Biochemist: The target is halocyanin, from Halobacteria, possibly just one domain of it: MERRQLLKTTGLLTTGGVIGLAGCSSAEDNGSNRTNTREPNTVLMITEGGEYYFDPIGLFVEPGETVTFEIRGGRHSATAYTEEATSASVTRIPVGADSFNSGTLNAQGATFEHTFETAGTYDYFCIPHKTIGMVGRIVVGEPGGPAQGSMPPDGSVPESQTIVNQGSVSYEDFTG

The starting minibinder is: DIEKVFLEFHDKFGYAFYNKDLRKYYYDKYKKYYDYYKNEKLSKKEKEMLNDIKFMLEELEELL

Backbone model:
């Protein structure tokens, strides 16, 4: 399927126009790995120094990419803001998107994976630490849906466009 | 019922977490609910809420 990227990037496709470049380089170029499918898309779930947070707190991925949530310390969940989650009070994922809930994990190095198919902005929280501000944001492809222009009720996250522009926003950079 | 207990505890958790003088009170209150409901026949969703109550109690217990 032709991607919306193709539509927007007619100028960018000029770079793709060197496909037969002798040479050149090589049509099988490692540049194809510019997709995030080869990079670790990992969000750490952290208890450190009396703080409870996701790092990066903002992450950009393309549709079809998988994010791994990993316990670095403490007890945490990665739980989408949907009405299906009893503890969420609002829906803050794209219409028609799959929800996710890792349940609370408590073993160092424990992981949960979710593959994001629907484009838009996804806000999520940690169940035990929601009311103390442990929230995060993932943008899939482009901003969209009920979350894109606002903040979760339980805390602040990077703006969706900032996440797109930067690829990821660390907790330290966001909180200063 | 357990959903009401969970939502109440979850809503008050930040207050209990940051208020040293009230941690024991909230811990004891919701520990009693946990002990009651752990012996009840619960749906899958209710068991998930009970487990979340357990973890919130463990967070408070570490600060007592």
């Amino acid at each position: 399927m032709e991607r919306r990227q193709l539509l927007k990037t007619t100028g960018l496709l000029t770079t793709g126009g060197v496909i037969g470049l002798a040479g050149c380089s090589s049509a099988e170029d490692n540049g194809s790995n510019r997709t995030n499918t080869r990079e670790p898309n990992t969000v750490l779930m952290i208890t450190e120094g009396g703080e409870y947070y996701f790092d990066p707190i903002g992450l950009f991925v393309e549709p079809g990419e998988t994010v791994t949530f990993e316990i670095r310390g403490g007890r945490h969940s990665a739980t989408a803001y949907t009405e299906e989650a009893t503890s969420a009070s609002v829906t803050r994922i794209p219409v028609g998107a799959d929800s996710f809930n890792s349940g609370t994990l408590n073993a160092q190095g424990a992981t949960f994976e979710h593959t994001f198919e629907t484009a838009g902005t996804y806000d999520y929280f940690c169940i035990p630490h929601k009311t103390i501000g442990m929230v995060g944001r993932i943008v899939v492809g482009e901003p969209g849906g009920p979350a894109q222009g606002s903040m979760p009720p339980d805390g602040s996250v990077p703006e969706s466009q900032t996440i797109v522009n930067q690829g990821s926003v660390s907790y330290e950079d966001f909180t200063g | 019922d357990i959903e009401k207990v969970f939502l109440e505890f979850h809503d008050k958790f930040g207050y209990a977490f940051y208020n040293k003088d009230l941690r024991k009170y909230y811990y004891d209150k919701y520990k009693k609910y946990y002990d009651y409901y752990k012996n009840e026949k619960l749906s899958k969703k209710e068991k998930e809420m009970l487990n979340d109550i357990k973890f919130m109690l463990e967070e408070l217990e570490e600060l007592l």

Structural biologist: All the structures and binding effects here are computed, so none should be taken as an experimental result.

Biochemist: The binder's Glu59, in helix 3, forms a salt bridge with the target's Arg75 and both hydrogen-bonds to and rests against its His129. Does Glu59→Gln disrupt association?

Structural biologist: Yes, association is predicted to be badly disrupted, and no reliable pose emerges. Glutamine keeps the length but drops the charge, which suggests that the acid matters beside Arg75.

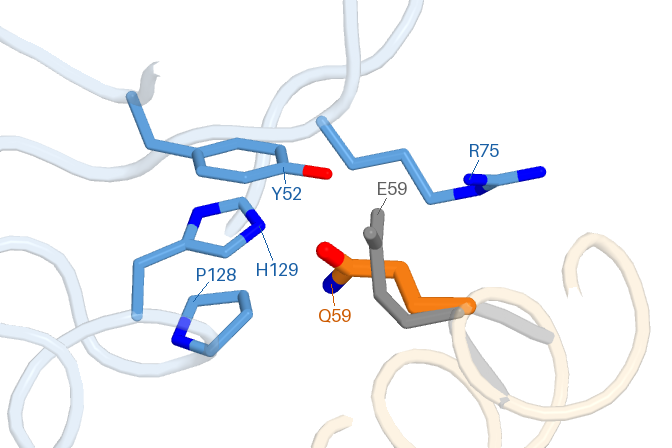
Glu59→Gln overlaid on the earlier pose near Tyr52, Arg75, Pro128 and His129, with the old side chain gray, the new one orange and target residues blue. Only one of the repeated predictions is pictured each time, with dashes for its possible hydrogen bonds; the text counts only contacts that most of the models share.

Biochemist: The binder's Phe13, in helix 1, grazes the target's Pro128 and Thr131, while its Asp52, in helix 3, hydrogen-bonds to target Thr104 and lies against Ile127. Is Phe13→Tyr/Asp52→Pro worth synthesizing for tighter binding?

Structural biologist: No, it is predicted to bind worse, with an uncertain placement. Proline cannot replace the acid's hydrogen bond and tends to distort helices, though the tyrosine may share the blame.

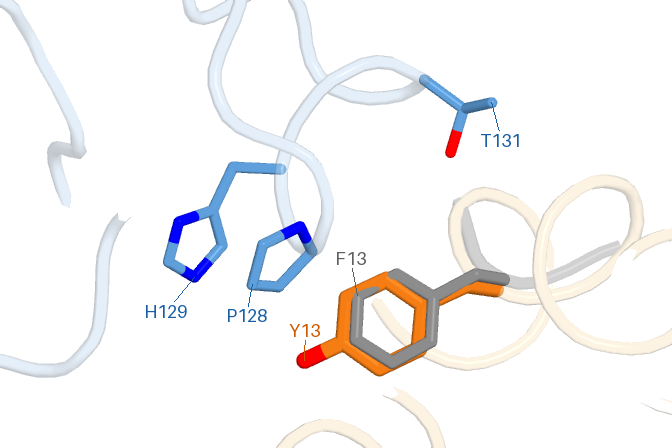
Phe13→Tyr near the target's Pro128, His129 and Thr131.

Biochemist: The backbone of binder Gly14 hydrogen-bonds to target Thr131, and binder Phe55 sits against target Arg75, Thr104 and Asn106. Is binding gained or reduced with Gly14→Asp/Phe55→Leu?

Structural biologist: Sharply reduced, in a prediction with no dependable pose. Aspartate may crowd a close backbone approach, but I cannot separate that from the leucine's effect.

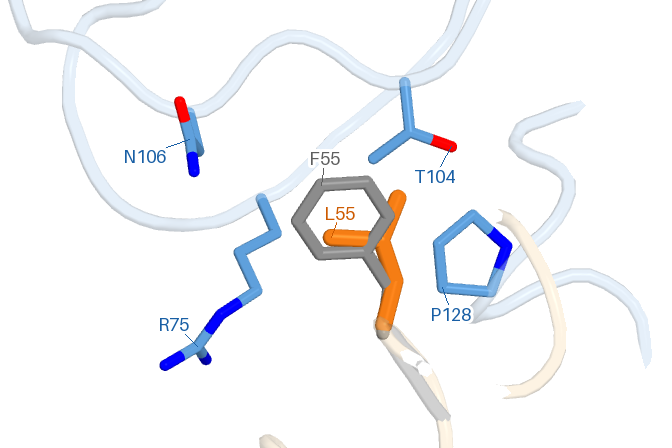
Phe55→Leu overlaid on the earlier pose by the target's Arg75, Thr104, Asn106 and Pro128.

Biochemist: Given its light touch on the target's Pro128 and Thr131, does mutating the binder's Phe13 alone, Phe13→Ala, help or hurt?

Structural biologist: It hurts predicted binding greatly, leaving the docking unresolved. Such faint contacts don't explain that. Perhaps the ring supports the binder's own helical packing.

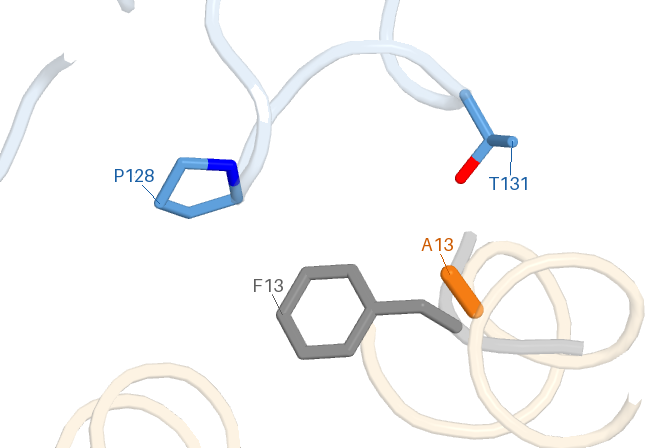
Phe13→Ala overlaid on the earlier pose near the target's Pro128 and Thr131.

Biochemist: The binder's Glu58 also pairs with target Arg75. Can you tell me whether Glu58→Asn improves or worsens binding?

Structural biologist: It worsens predicted binding, and the pose becomes doubtful. Asparagine is shorter and neutral, so losing the salt bridge is the likely cause.

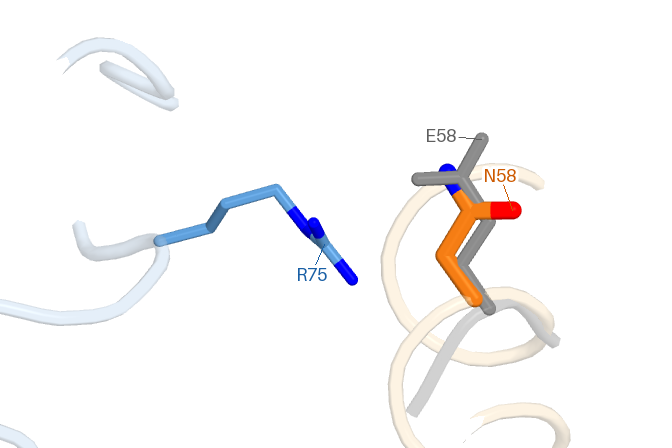
Glu58→Asn beside the target's Arg75.

Biochemist: Back to the binder's Glu59, which meets the target's Arg75 and His129. Does Glu59→Arg disrupt association?

Structural biologist: Yes, severely, according to the model, which settles on no pose. A positive charge would probably repel Arg75. Together with the glutamine result, this points to a need for an acid here.

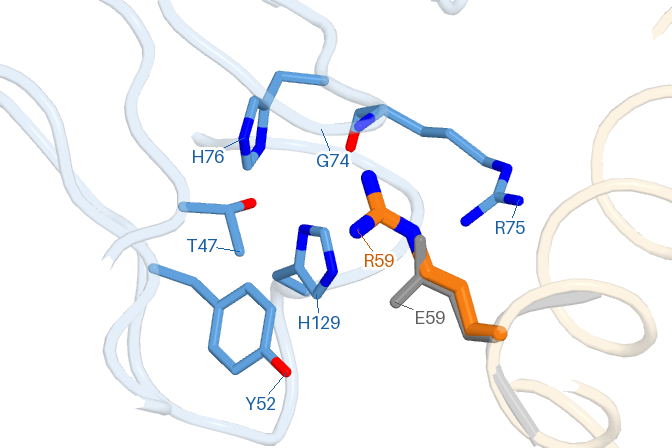
Glu59→Arg overlaid on the earlier pose near target residues including Tyr52, Arg75, His76 and His129.

Biochemist: Phe13→Tyr/Glu58→Asn changes the binder's ring near target Pro128 and Thr131, along with an acid paired with Arg75. Is it worth making?

Structural biologist: No, expect weaker binding, again without a trustworthy pose. The asparagine is unfavorable by itself, and tyrosine evidently fails to rescue it.

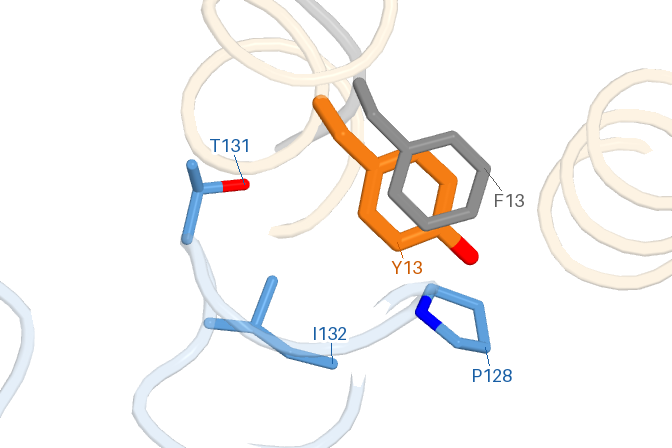
Phe13→Tyr near the target's Pro128, Thr131 and Ile132.

Biochemist: Binder Phe6, in helix 1, leans on the target's Thr86 and Ser87, and binder Asp52 contacts its Thr104 and Ile127. Is binding gained or reduced with Phe6→Ile/Asp52→Thr?

Structural biologist: Greatly reduced, by prediction, with no convincing complex. Isoleucine covers less surface than the ring, and threonine lacks the carboxylate. Either loss could be responsible.

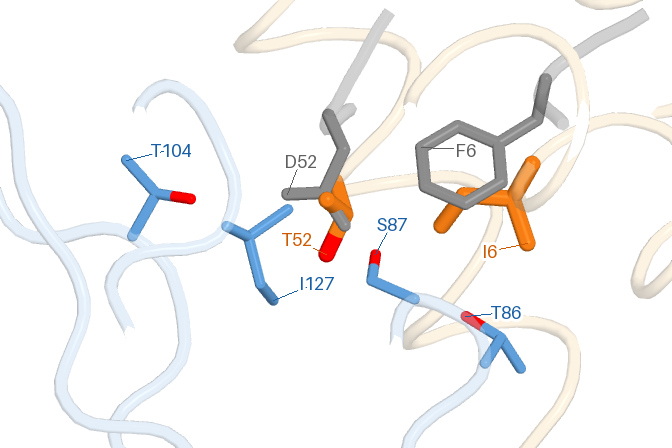
Phe6→Ile/Asp52→Thr with the target's Thr86, Ser87, Thr104 and Ile127.

Biochemist: Does Asp52→Lys help or hurt, at that same binder position against target Thr104 and Ile127?

Structural biologist: It hurts modelled binding badly, and no clear pose remains. Lysine is long, positive and unable to accept a hydrogen bond with its side chain. A compact acid seems to suit this spot, which also fits the proline and threonine candidates.

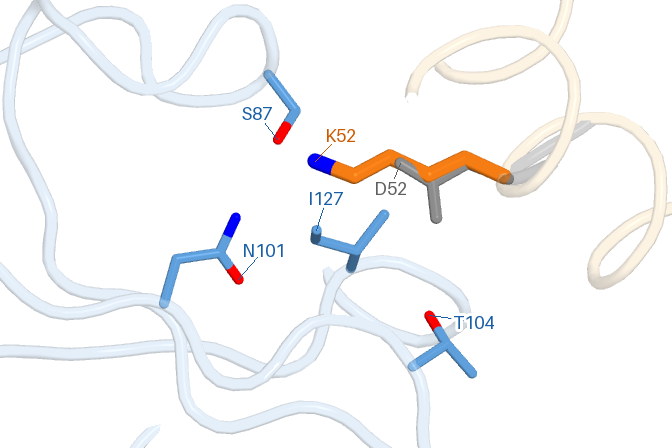
Asp52→Lys overlaid on the earlier pose near the target's Ser87, Asn101, Thr104 and Ile127.

Biochemist: Binder His10 nestles against the target's Ser87 and Lys130 and hydrogen-bonds to its Ile127 backbone. Binder Lys47 has no lasting target contact. Does His10→Asn/Lys47→Glu improve or worsen binding?

Structural biologist: It improves predicted binding, so this becomes the working design. Asn10 keeps the bond to the Ile127 backbone and adds one from its own backbone to Thr131, while binder Phe6 now reaches Ile127. A smaller polar residue may let helix 1 sit closer. Glu47 makes no steady contact, but I cannot exclude a contribution from its charge.

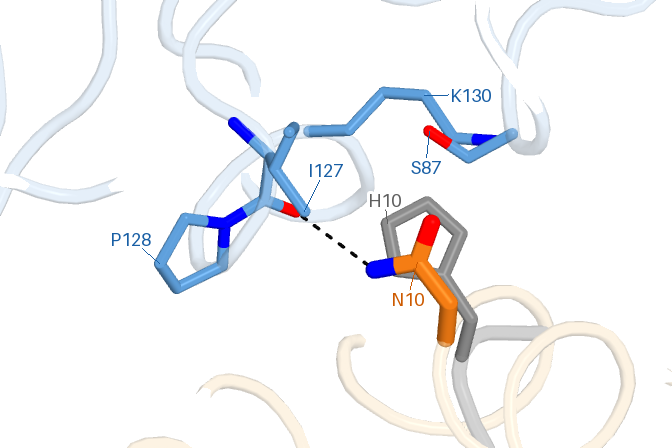
His10→Asn among the target's Ser87, Ile127, Pro128 and Lys130.

Biochemist: In that design's helix 3, Lys45 just brushes target Thr86, and Met56 rests on target Pro128. Does Lys45→Tyr/Met56→Asn disrupt association?

Structural biologist: Yes, the predicted disruption is large. Tyr45 finds no steady partner, and Asn56 hardly reaches Pro128. Binder Tyr18 gains a hydrogen bond to the target's Ile132 backbone, but binder Phe6 leaves Thr86 and Ile127, and Asn10 loses its bond to Ile127. Removing nonpolar cover from the proline may unsettle the interface, though neither mutation is tested alone.

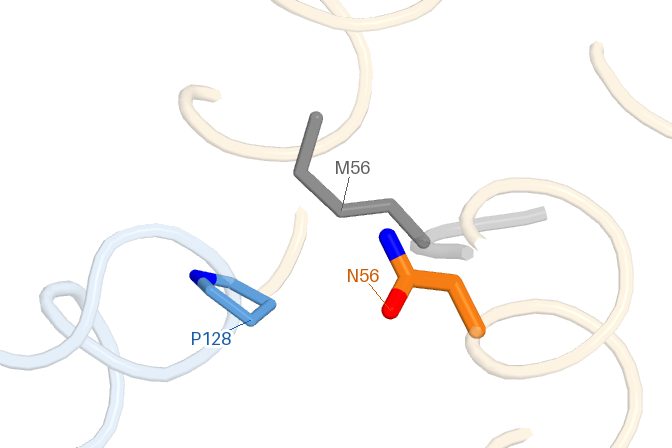
Met56→Asn beside the target's Pro128.

Biochemist: Binder Gly14 still bonds through its backbone to target Thr131. Is Gly14→Trp worth synthesizing?

Structural biologist: No, it probably binds far worse, and the model cannot place it reliably. Glycine lets the helix come very near the target's loop, likely leaving no room for an indole ring.

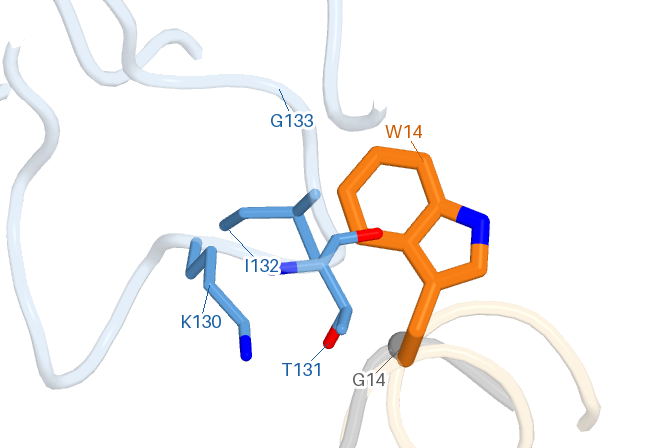
Gly14→Trp overlaid on the earlier pose by the target's Lys130, Thr131, Ile132 and Gly133.

Biochemist: The binder's Asp11 skims that same Thr131 to which Gly14 bonds. Is binding gained or reduced with Asp11→Leu/Gly14→Leu?

Structural biologist: The prediction is a steep reduction, with no credible pose. Leu11 may contribute, but acidic, aromatic and aliphatic replacements for Gly14 all appear in much poorer candidates, which suggests a lack of space.

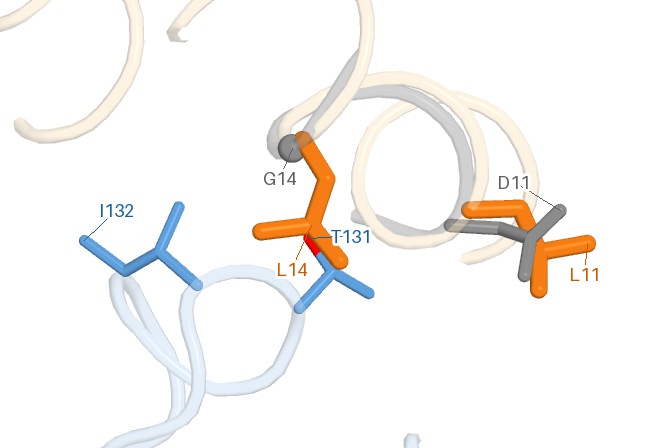
Asp11→Leu/Gly14→Leu overlaid on the earlier pose near the target's Thr131 and Ile132.

Biochemist: Binder Phe17, in helix 1, lies against the target's Tyr52 and Ile132, and binder Glu59 engages its Arg75 and His129. Does Phe17→Tyr/Glu59→Asp help or hurt?

Structural biologist: It helps predicted binding, and both mutations join the working design. Tyr17 keeps the ring's packing and adds hydrogen bonds to the target's Tyr52 and Gly50 backbone. Asp59 retains the His129 hydrogen bond, although the Arg75 salt bridge and the packing on His129 drop out here. The new hydroxyl is an appealing explanation, but the shorter acid may matter too.

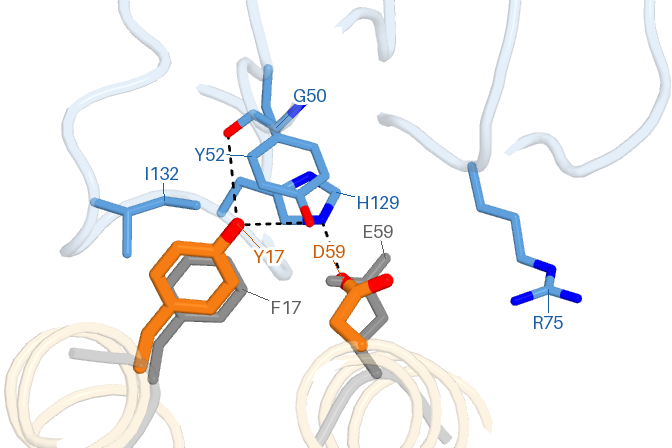
Phe17→Tyr/Glu59→Asp with the target's Gly50, Tyr52, Arg75, His129 and Ile132.

Biochemist: The binder's Asp21 and Tyr33, in helix 2, have no persistent target contacts. Does Asp21→Lys/Tyr33→Val improve or worsen binding?

Structural biologist: It worsens computed binding substantially. Neither new residue engages the target, and binder Glu62 picks up a salt bridge with target Arg75, so the contacts don't account for it. The binder's fold or charge balance might suffer.

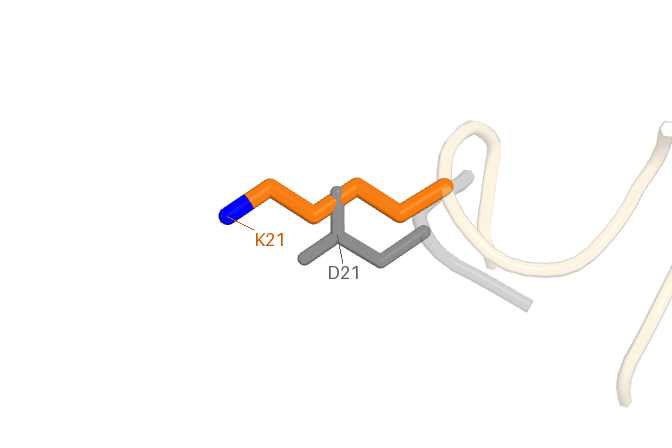
Asp21→Lys, with no target residue close enough to draw.

Biochemist: Binder Met49 makes no steady target contact, and binder Asp59 hydrogen-bonds to target His129. Does Met49→Leu/Asp59→Glu disrupt association?

Structural biologist: Yes, it is expected to disrupt it heavily. Yet Leu49 meets target Thr86, Glu59 recovers its Arg75 salt bridge and His129 packing, and binder Glu62 also pairs with Arg75. Binder Asn10, however, loses its backbone bond to target Thr131. The added contacts may come at the expense of the overall fit.

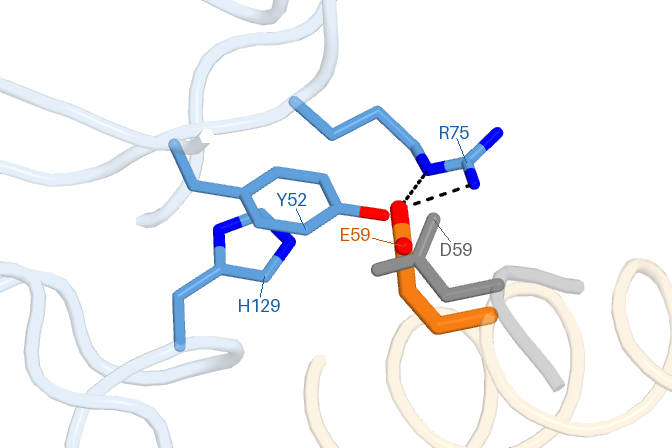
Asp59→Glu near the target's Tyr52, Arg75 and His129.

Biochemist: The binder's terminal Asp1 has no stable target contact, while Asp59 holds target His129. Is Asp1→Ser/Asp59→Glu worth making?

Structural biologist: No, its predicted binding is much poorer. Ser1 stays unengaged, and Glu59 again pairs with target Arg75 while bonding to and packing against His129. Those contacts don't explain the decline. Since both candidates restoring glutamate fare badly, aspartate probably suits this design better, although each carries another mutation.

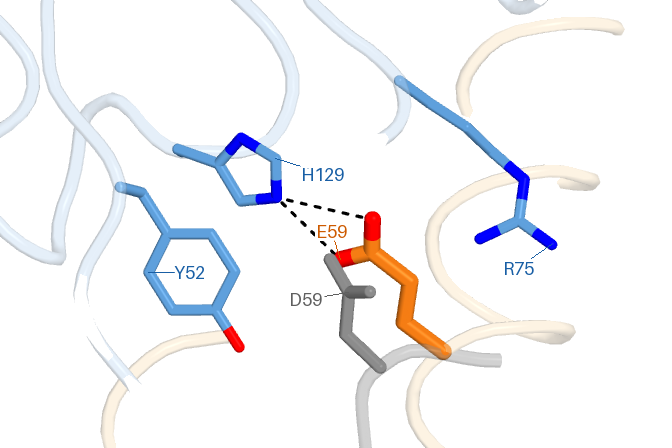
Asp59→Glu with the target's Tyr52, Arg75 and His129.

Biochemist: Binder Phe55 lies against the target's Arg75, Thr104 and Asn106. Is binding gained or reduced with Phe55→Ile?

Structural biologist: Gained, the model predicts, so isoleucine enters the working design. It stays against Arg75 and Thr104 but trades Asn106 for Pro128. A compact nonpolar side chain may fit better beside the proline. The earlier leucine here came with Gly14→Asp, so that result says little about leucine itself.

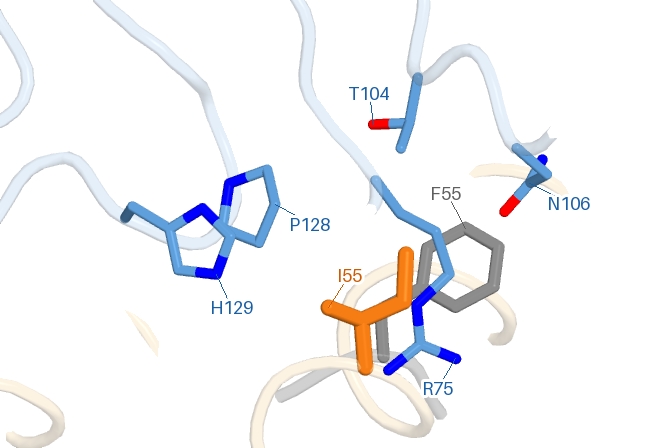
Phe55→Ile among the target's Arg75, Thr104, Asn106, Pro128 and His129.

Biochemist: Which design comes out best overall?

Structural biologist: That one, carrying His10→Asn/Phe17→Tyr/Lys47→Glu/Phe55→Ile/Glu59→Asp. It is predicted to bind far better than the starting design, with a confidently modelled interface. Its sequence is: DIEKVFLEFNDKFGYAYYNKDLRKYYYDKYKKYYDYYKNEKLSKKEEEMLNDIKIMLEDLEELL

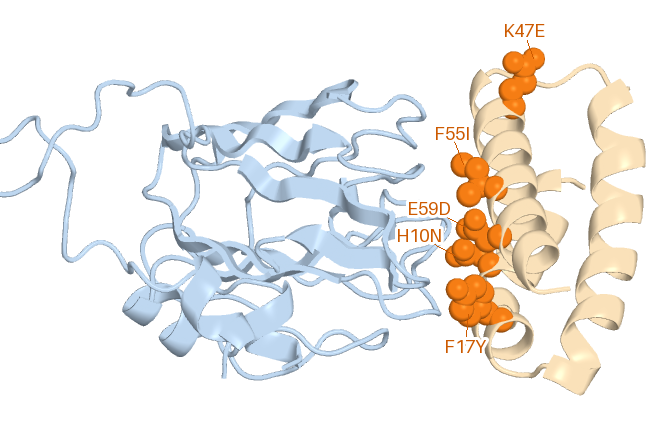
The final complex, with the target pale blue, the binder pale orange and side chains that differ from the start as orange spheres.

Biochemist: What does this target want from a binder?

Structural biologist: The predictions favor helices 1 and 3 fitted closely around the target's loop from Ile127 to Ile132. In the binder's helix 1, nonpolar Phe6 and Leu7 cover the target's Thr86, Ser87 and Ile127. Small, polar Asn10 hydrogen-bonds to the target's Ile127, Lys130 and Thr131, and Gly14 allows a close backbone approach to Thr131. The binder's aromatic Phe13, Tyr17 and Tyr18 gather on target Ile132, with Tyr17 also bonding to the target's Gly50 and Tyr52.

In helix 3, the predictions favor acids around a nonpolar patch. Binder Asp52 bonds to target Thr104, and the binder's Ile55 and Met56 cover target Pro128. Its Glu58 and Asp59 both form salt bridges with target Arg75 in the final model, where Asp59 also bonds to His129 and touches the target's Tyr52.

They argue against adding bulk at binder position 14, cutting Phe13 down to alanine, losing the acids at 52, 58 or 59, and probably making 56 polar. Even residues away from the target deserve care, and extra salt bridges do not guarantee better predicted binding.